# Reading a Nanobody Interface on Biotin Carboxyl Carrier Protein

The surface covered here is a patch made of strands and the loops between them. Greasy and aromatic side chains sit beside exposed backbone, with positive charges in one area and a negative charge in another. It belongs to the biotin carboxyl carrier protein of acetyl-CoA carboxylase, from Alphaproteobacteria, which carries the biotin used in the first committed step of fatty acid synthesis. The binder is a nanobody, a single antibody domain that reaches its target mainly through three loops, CDR1, CDR2 and CDR3. Every structure and every binding outcome below is computed, not measured.

Target sequence: MANKFDINSELVKKLADLLDETGLSEIEFESTGRRIRVARSIGGAVPAVTVASPASAAATPMSPVTSDAESSAEQRRGTPITSPMVGTIFLSPEPGAEPFIQVGDTISEGQTVMLIEAMKTYNPVRATKSGKVVQIFVEDSTPVEFDEELLLVE

Starting binder sequence: QVQLQESGGGLVQAGGSLRLSCAASGNLGLILNSGWYRQAPGKEREFVAGINIRGGTDYADSVKGRFTISRDNAKNTVYLQMNSLKPEDTAVYYCAVKDIGSRDPDSRYQYWGQGTQVTVSS

The two are predicted to dock like this:
Amino acid sequence: MANKFDINSELVKKLADLLDETGLSEIEFESTGRRIRVARSIGGAVPAVTVASPASAAATPMSPVTSDAESSAEQRRGTPITSPMVGTIFLSPEPGAEPFIQVGDTISEGQTVMLIEAMKTYNPVRATKSGKVVQIFVEDSTPVEFDEELLLVE
Amino acid sequence: QVQLQESGGGLVQAGGSLRLSCAASGNLGLILNSGWYRQAPGKEREFVAGINIRGGTDYADSVKGRFTISRDNAKNTVYLQMNSLKPEDTAVYYCAVKDIGSRDPDSRYQYWGQGTQVTVSS
Repeated sequence: MANKFDINSELVKKLADLLDETGLSEIEFESTGRRIRVARSIGGAVPAVTVASPASAAATPMSPVTSDAESSAEQRRGTPITSPMVGTIFLSPEPGAEPFIQVGDTISEGQTVMLIEAMKTYNPVRATKSGKVVQIFVEDSTPVEFDEELLLVE
Repeated sequence: QVQLQESGGGLVQAGGSLRLSCAASGNLGLILNSGWYRQAPGKEREFVAGINIRGGTDYADSVKGRFTISRDNAKNTVYLQMNSLKPEDTAVYYCAVKDIGSRDPDSRYQYWGQGTQVTVSS
């Protein structure tokens, strides 16, 4: 077999078809330490809200609790760094070690921000742009797809 | 730059054992992937064994159960224990690594050693 990722993609497609056929908003499948969650419309993508936007506005206090200090933008600001391949993301080099980056860090283009593992091979995920890390969209040991957004840099 | 130095090769009788070592030195970051390849005369270089930063290992079918890869992170050294050697294992063995600072896109290994000869006599 030349391409194990094709098998995983077909599974995801079957789950998505089932989701559409049954009218459910979300299906989650977990096997052998891997978790695949397929959601549509309202469900899965909406957790991006938790990640997103309203954290926000330096000058626009939507929430009086957070006065300023945050230069974070009101809308989706910055450039996302995306995954170069299908695989499993790791935020630190080893279990229990410090993460490569944290929200608020300044990173340089070419700097390693995460590792991605596929077929027992680890590759660095590098920043495609210099800037300040505004948000990290993924958790440690989480499977990701090609071009899935990993973090936001401004 | 990164330099890899293999050692431990030599001549051994069939059924014998050898332990190869590969010491990595130079401007080296955290090693992500380490492995061994071999090339027999007139043949293409082939994968033998690999070990990654999280301890996962894999082996070519022809060596499973006979060869064991391991590493010592403190010494930036990877080892290949070769047991039950056969004449077919005769080859130049190359160490390969990829560290976190490597600029090679999407390859499993970036740096290669010069090779050490293993010869198994029948």

Residues are numbered sequentially along each chain as shown, not by an antibody numbering scheme.

In the starting model, the target's Y122 sits near the middle of the contact. The binder's L32 and N33 (CDR1) and N52, I53 and R54 (CDR2) all lie against it. R54 also reaches the target's F90, E94 and P95, while the backbone of the binder's T57 bonds to K120. On the CDR3 side, I100 rests among F100, T112 and L115 of the target, K98 hydrogen-bonds to N123, R108 meets T121, and the backbone at G101 and S102 bonds to R126.

Each design below changes one or two binder residues in the best design so far. Try to guess each outcome from the chemistry before reading it.

## 1. N52I

N52 is in CDR2. Its side chain hydrogen-bonds to the backbone of the target's K120 and also rests against Y122. The substitution puts a greasy, branched isoleucine in its place.

In silico, this design underperforms the starting one by a wide margin, so the start remains the best design so far. I52 still lies against Y122, but the bond to K120 is gone. Elsewhere, R108 loses its bond to T121, while R54 gains one to S92. A likely reason is that isoleucine offers no polar group at a spot where asparagine was using one.

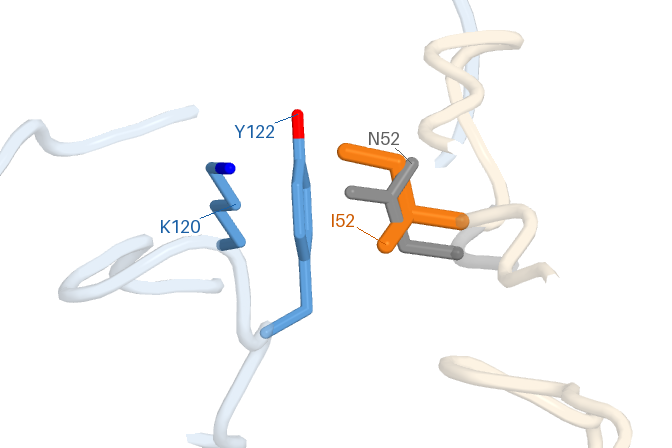
Close-up of N52I with the target's K120 and Y122; the old side chain is gray, the new one orange and the target's residues blue. Dashes in these pictures mark polar contacts in a single prediction; a bond that most other predictions lack is treated as absent in the text.

## 2. R54I

R54, also in CDR2, is one of the busiest residues in the binder. It lies along the target's F90, E94, P95 and Y122, and its side chain bonds to the backbone of S92. Isoleucine is shorter and uncharged.

The substitution underperforms badly in the predictions, and the start is kept. The model no longer settles on one way for the binder to sit, so there are no new contacts to read. The probable cause is the loss of arginine's length and positive charge, which suit a site containing the acidic E94.

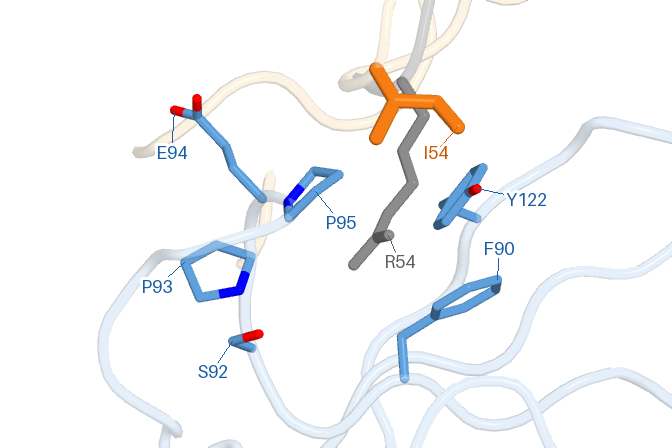
Close-up of R54I with the target's F90, S92, P93, E94, P95 and Y122.

## 3. P105S

P105 is in CDR3 and makes no lasting contact with the target. Serine is small and polar, and it lacks proline's rigid ring.

This design outperforms the start in silico and becomes the best design so far, so S105 is carried forward. The new side chain only grazes the target's N123, too little to explain the gain. Serine may simply let the loop adopt a better shape, but the contacts don't show this.

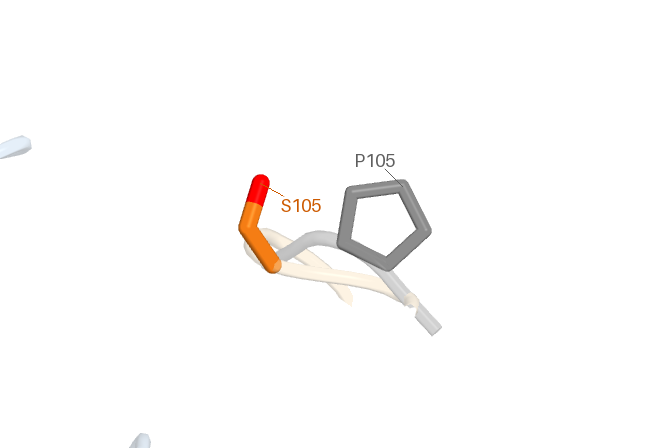
Close-up of P105S, where no target residue is close enough to be drawn.

## 4. D58S and I100R

This design carries two substitutions. D58, in CDR2, lies against the target's K120. I100, in CDR3, nestles against F100, T112 and L115, and its backbone bonds to R126. Serine removes the negative charge at 58, and arginine puts a long positive one at 100.

The pair is predicted to underperform the best design so far by a large margin, and neither change is kept. No dependable placement of the binder emerges. A positive charge among greasy residues and near R126 is a plausible problem, as is the missing charge opposite K120, but the two effects can't be separated here.

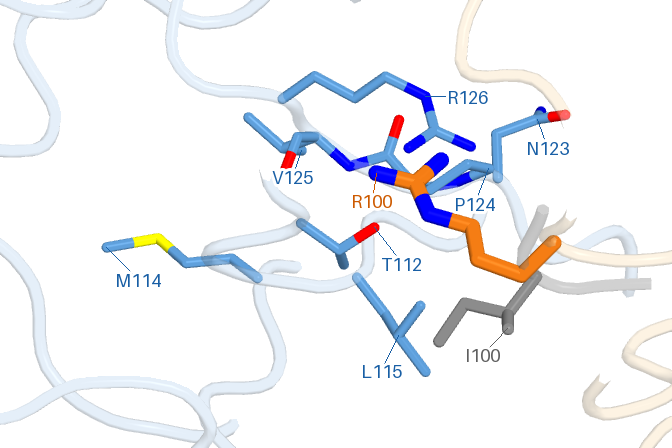
Close-up of I100R, laid onto the earlier design's pose, with the target's T112, M114, L115, N123, P124, V125 and R126.

## 5. S102G

S102 is in CDR3, where its backbone, not its side chain, bonds to the target's R126. Glycine has no side chain beyond a hydrogen, but it can still make a backbone bond.

Computed binding improves, and G102 joins S105 in the new best design so far. The backbone bond from position 102 to R126 survives, as expected, while the neighboring one from G101 disappears. The contact list therefore doesn't account for the gain; glycine's extra flexibility is one possibility.

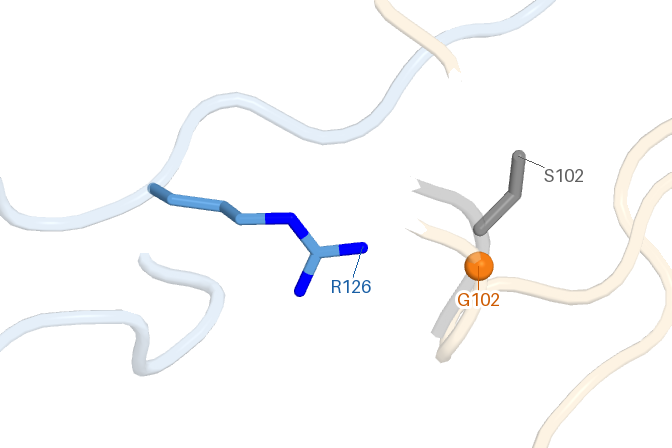
Close-up of S102G, with the old binder laid onto the new pose, and the target's R126.

## 6. L32F

L32, in CDR1, rests against the target's L115, Y122, N123 and P124. Phenylalanine is also greasy, but it is bulkier and aromatic.

Despite that similarity, the design falls far short of the best design so far in silico, and L32 stays. The binder's position can no longer be predicted with confidence. Since greasiness is retained, the larger ring's size is the likelier difficulty.

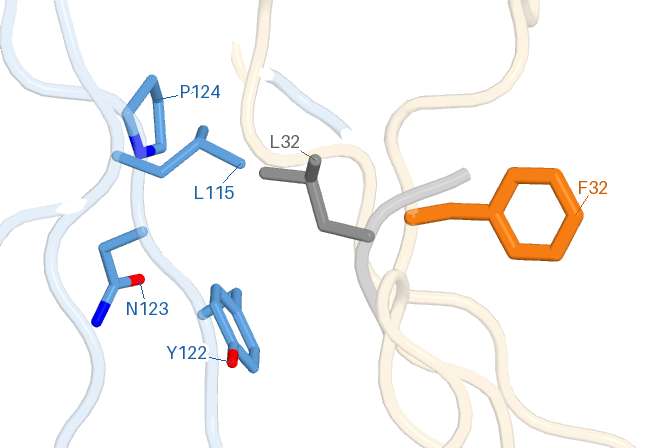
Close-up of L32F, laid onto the earlier design's pose, with the target's L115, Y122, N123 and P124.

## 7. R54D

This design returns to R54, which in the current best still lies along F90, E94, P95 and Y122 of the target and now bonds to S92 through both its backbone and its side chain. Aspartate is short and reverses the charge.

R54D underperforms heavily in the predictions, and arginine is retained. Again the model finds no reliable pose. Aspartate gives up arginine's reach and puts a negative charge near the target's E94, where like charges would be expected to repel.

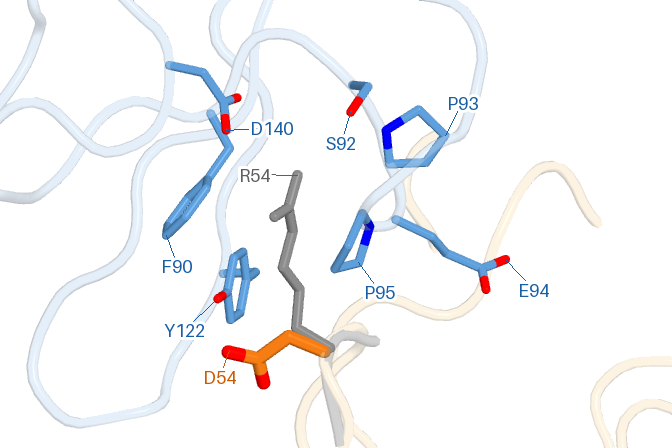
Close-up of R54D, laid onto the earlier design's pose, with the target's F90, S92, P93, E94, P95, Y122 and D140.

## 8. R108E

R108, in CDR3, hydrogen-bonds to the target's T121 and lies against it. Glutamate is also long and polar, but negatively charged.

In silico, the switch is a large step down, and the best design so far is unchanged. E108 has no lasting contact with the target. The binder's D58 gains a salt bridge with K120, but that evidently doesn't compensate. The simplest inference is that losing all contact with T121 is costly.

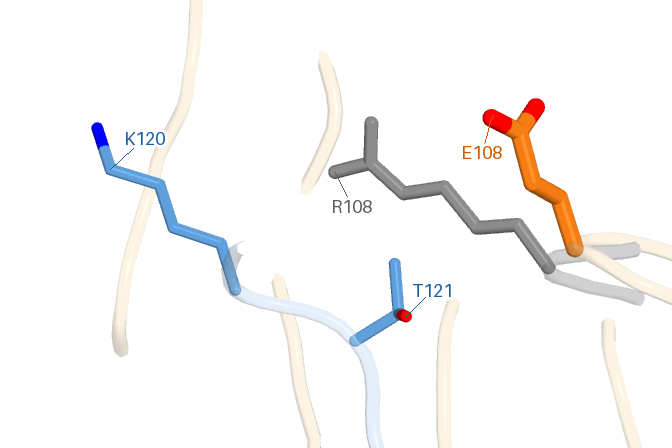
Close-up of R108E with the target's K120 and T121.

## 9. L32Q and I100S

Two greasy residues become polar together. L32 in CDR1 touches the target's L115, Y122, N123 and P124; I100 in CDR3 rests on F100 and T112, with its backbone bonded to R126. Glutamine and serine replace them.

The double substitution scores far below the best design so far in the predictions, and both original residues stay. No trustworthy pose results. Polar side chains are a poor match for the greasy parts of this surface, though the design can't say which of the two changes does more harm.

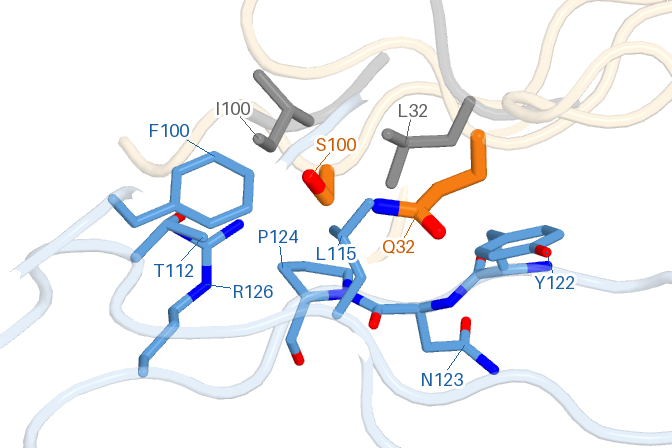
Close-up of L32Q and I100S, laid onto the earlier design's pose, with the target's F100, T112, L115, Y122, N123, P124 and R126.

## 10. D58N

Here D58 changes alone. Its side chain lies against the target's K120, and asparagine keeps nearly the same size while removing the negative charge.

The result is predicted to be plainly worse, though not drastically so, and D58 is kept. N58 only brushes K120. With size almost constant, the lost attraction between opposite charges is the natural explanation.

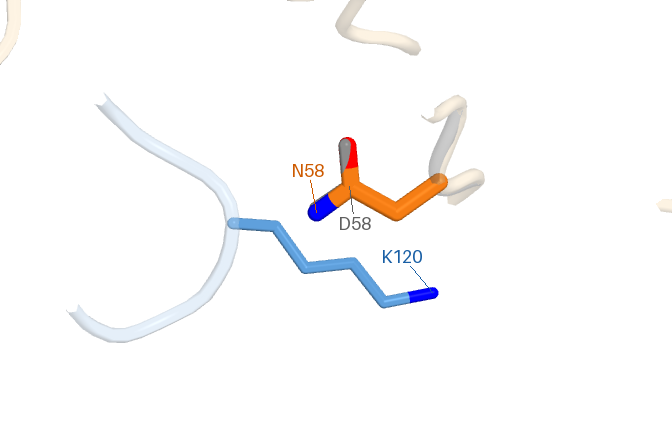
Close-up of D58N, with the old binder laid onto the new pose, and the target's K120.

## 11. R54I, on the newer background

This repeats an earlier substitution, now with S105 and G102 in place. R54 still spans F90, E94, P95 and Y122 and bonds to S92.

The newer background doesn't rescue it: isoleucine again underperforms by a wide margin in silico, and R54 remains. As before, the binder lacks a confident placement. Loss of arginine's reach and charge remains the likely reason.

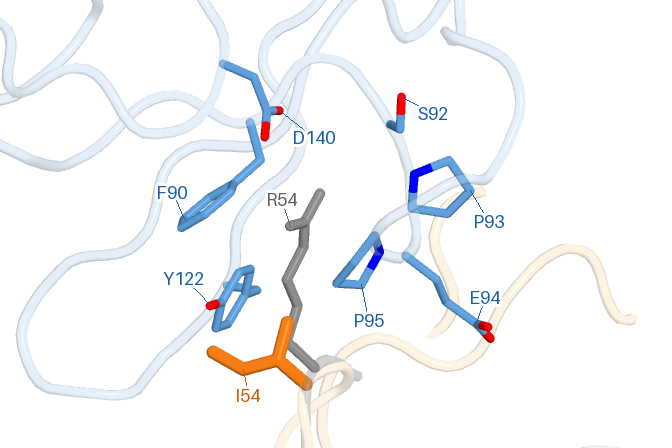
Close-up of R54I on the newer background, with the target's F90, S92, P93, E94, P95, Y122 and D140.

## 12. D106L and R108P

Both substitutions fall in CDR3. D106 merely skims the target's M85 and N123, while R108 bonds to T121 and lies against it. Leucine brings a greasy side chain to 106, and proline brings a compact, uncharged one to 108.

Together they outperform the previous best in silico, so L106 and P108 are both carried forward. L106 now rests on P84 and M85, and its backbone bonds to N123. P108 gives up the hydrogen bond but stays against T121. Greasy leucine suits P84 and M85, but with both changes made at once, neither can be given the credit.

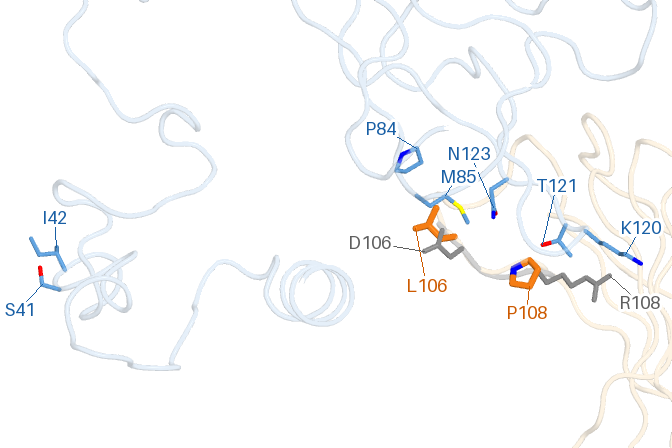
Close-up of D106L and R108P with the target's S41, I42, P84, M85, K120, T121 and N123.

## 13. N52T and S107E

N52 bonds through its side chain to the backbone of the target's K120 and rests against Y122. S107, in CDR3, just touches N123. Threonine is smaller but still polar; glutamate is longer and negatively charged.

The predictions place this design level with the best so far, which therefore stands. T52 keeps Y122 but not the bond to K120, T57 loses its backbone bond to K120, and E107 touches N123 as lightly as serine did. Threonine's polarity may make it easier to accept than isoleucine, although E107 could be masking a cost.

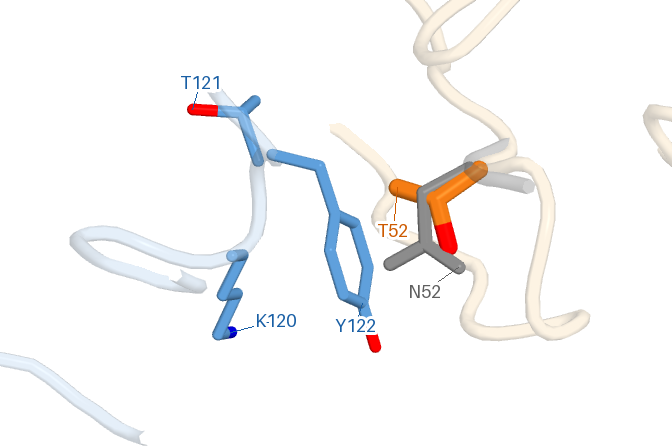
Close-up of N52T, with the old binder laid onto the new pose, and the target's K120, T121 and Y122.

## 14. T57L

T57, in CDR2, meets the target through its backbone, which bonds to K120. Leucine exchanges a small polar side chain for a larger greasy one.

Predicted performance is essentially unchanged, and T57 stays. L57 makes the same backbone bond. That fits a position where the backbone does the work and the side chain matters little.

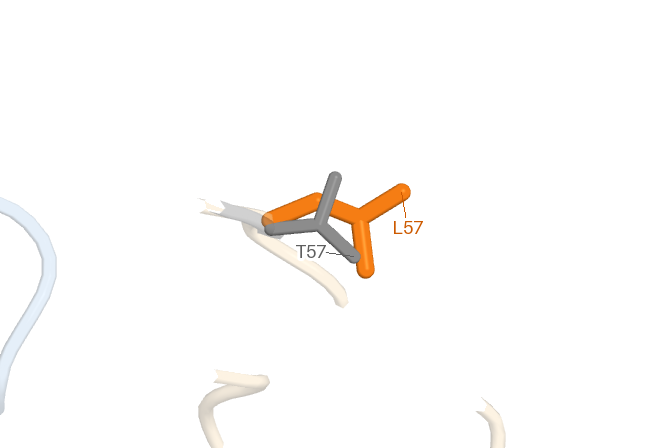
Close-up of T57L, with the old binder laid onto the new pose, where no target residue is close enough to be drawn.

## 15. R54V

R54 once more lies against F90, E94, P95 and Y122 of the target, with its side chain bonded to the backbone of S92. Valine is small, greasy and uncharged.

Valine underperforms arginine in silico, by a clear but not extreme margin, so the best design so far is unchanged. V54 keeps only Y122. Lost reach and charge again offer a reasonable explanation, though they don't tell us why valine fares less badly than isoleucine.

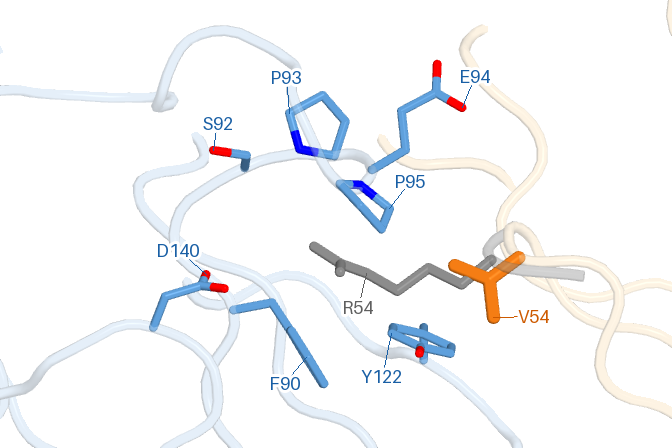
Close-up of R54V with the target's F90, S92, P93, E94, P95, Y122 and D140.

## The best design overall

The best design overall carries P105S, S102G, D106L and R108P, all in CDR3, and is predicted to outperform the start by a large margin. Its modelled interface is confident, and includes salt bridges from the binder's D58 to K120 and from D104 to R126.

Final binder sequence: QVQLQESGGGLVQAGGSLRLSCAASGNLGLILNSGWYRQAPGKEREFVAGINIRGGTDYADSVKGRFTISRDNAKNTVYLQMNSLKPEDTAVYYCAVKDIGGRDSLSPYQYWGQGTQVTVSS

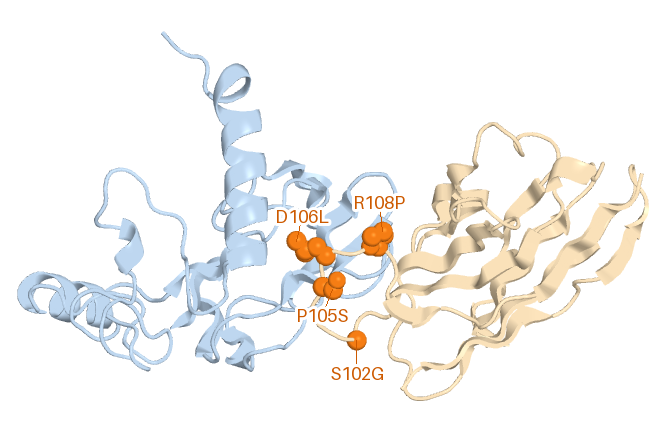
The whole final complex, with the target pale blue, the binder pale orange and the side chains that differ from the start shown as orange spheres.

## What this target wants from a binder

The predictions favor a long, positively charged side chain at binder position 54, spanning F90, E94, P95 and Y122. Isoleucine, valine and aspartate all fall short there. They also favor a negative charge at 58, facing K120; even the close mimic asparagine does worse.

At 32, a medium-sized greasy residue suits L115, Y122 and P124. Phenylalanine alone is strongly disfavored, and glutamine fails alongside a second change. Isoleucine at 100 looks well matched to F100 and T112, but its replacements were only tried in pairs, so that lesson is less certain.

Position 52 seems to want a polar side chain: isoleucine is costly, while threonine, tested with another change, holds level. At 57 the backbone bond to K120 appears to matter more than the side chain.

In CDR3, small residues at 102 and 105 are favored for reasons the contacts don't reveal. Leucine at 106, against P84 and M85, and proline at 108, against T121, are favored as a pair. Glutamate at 108 is best avoided.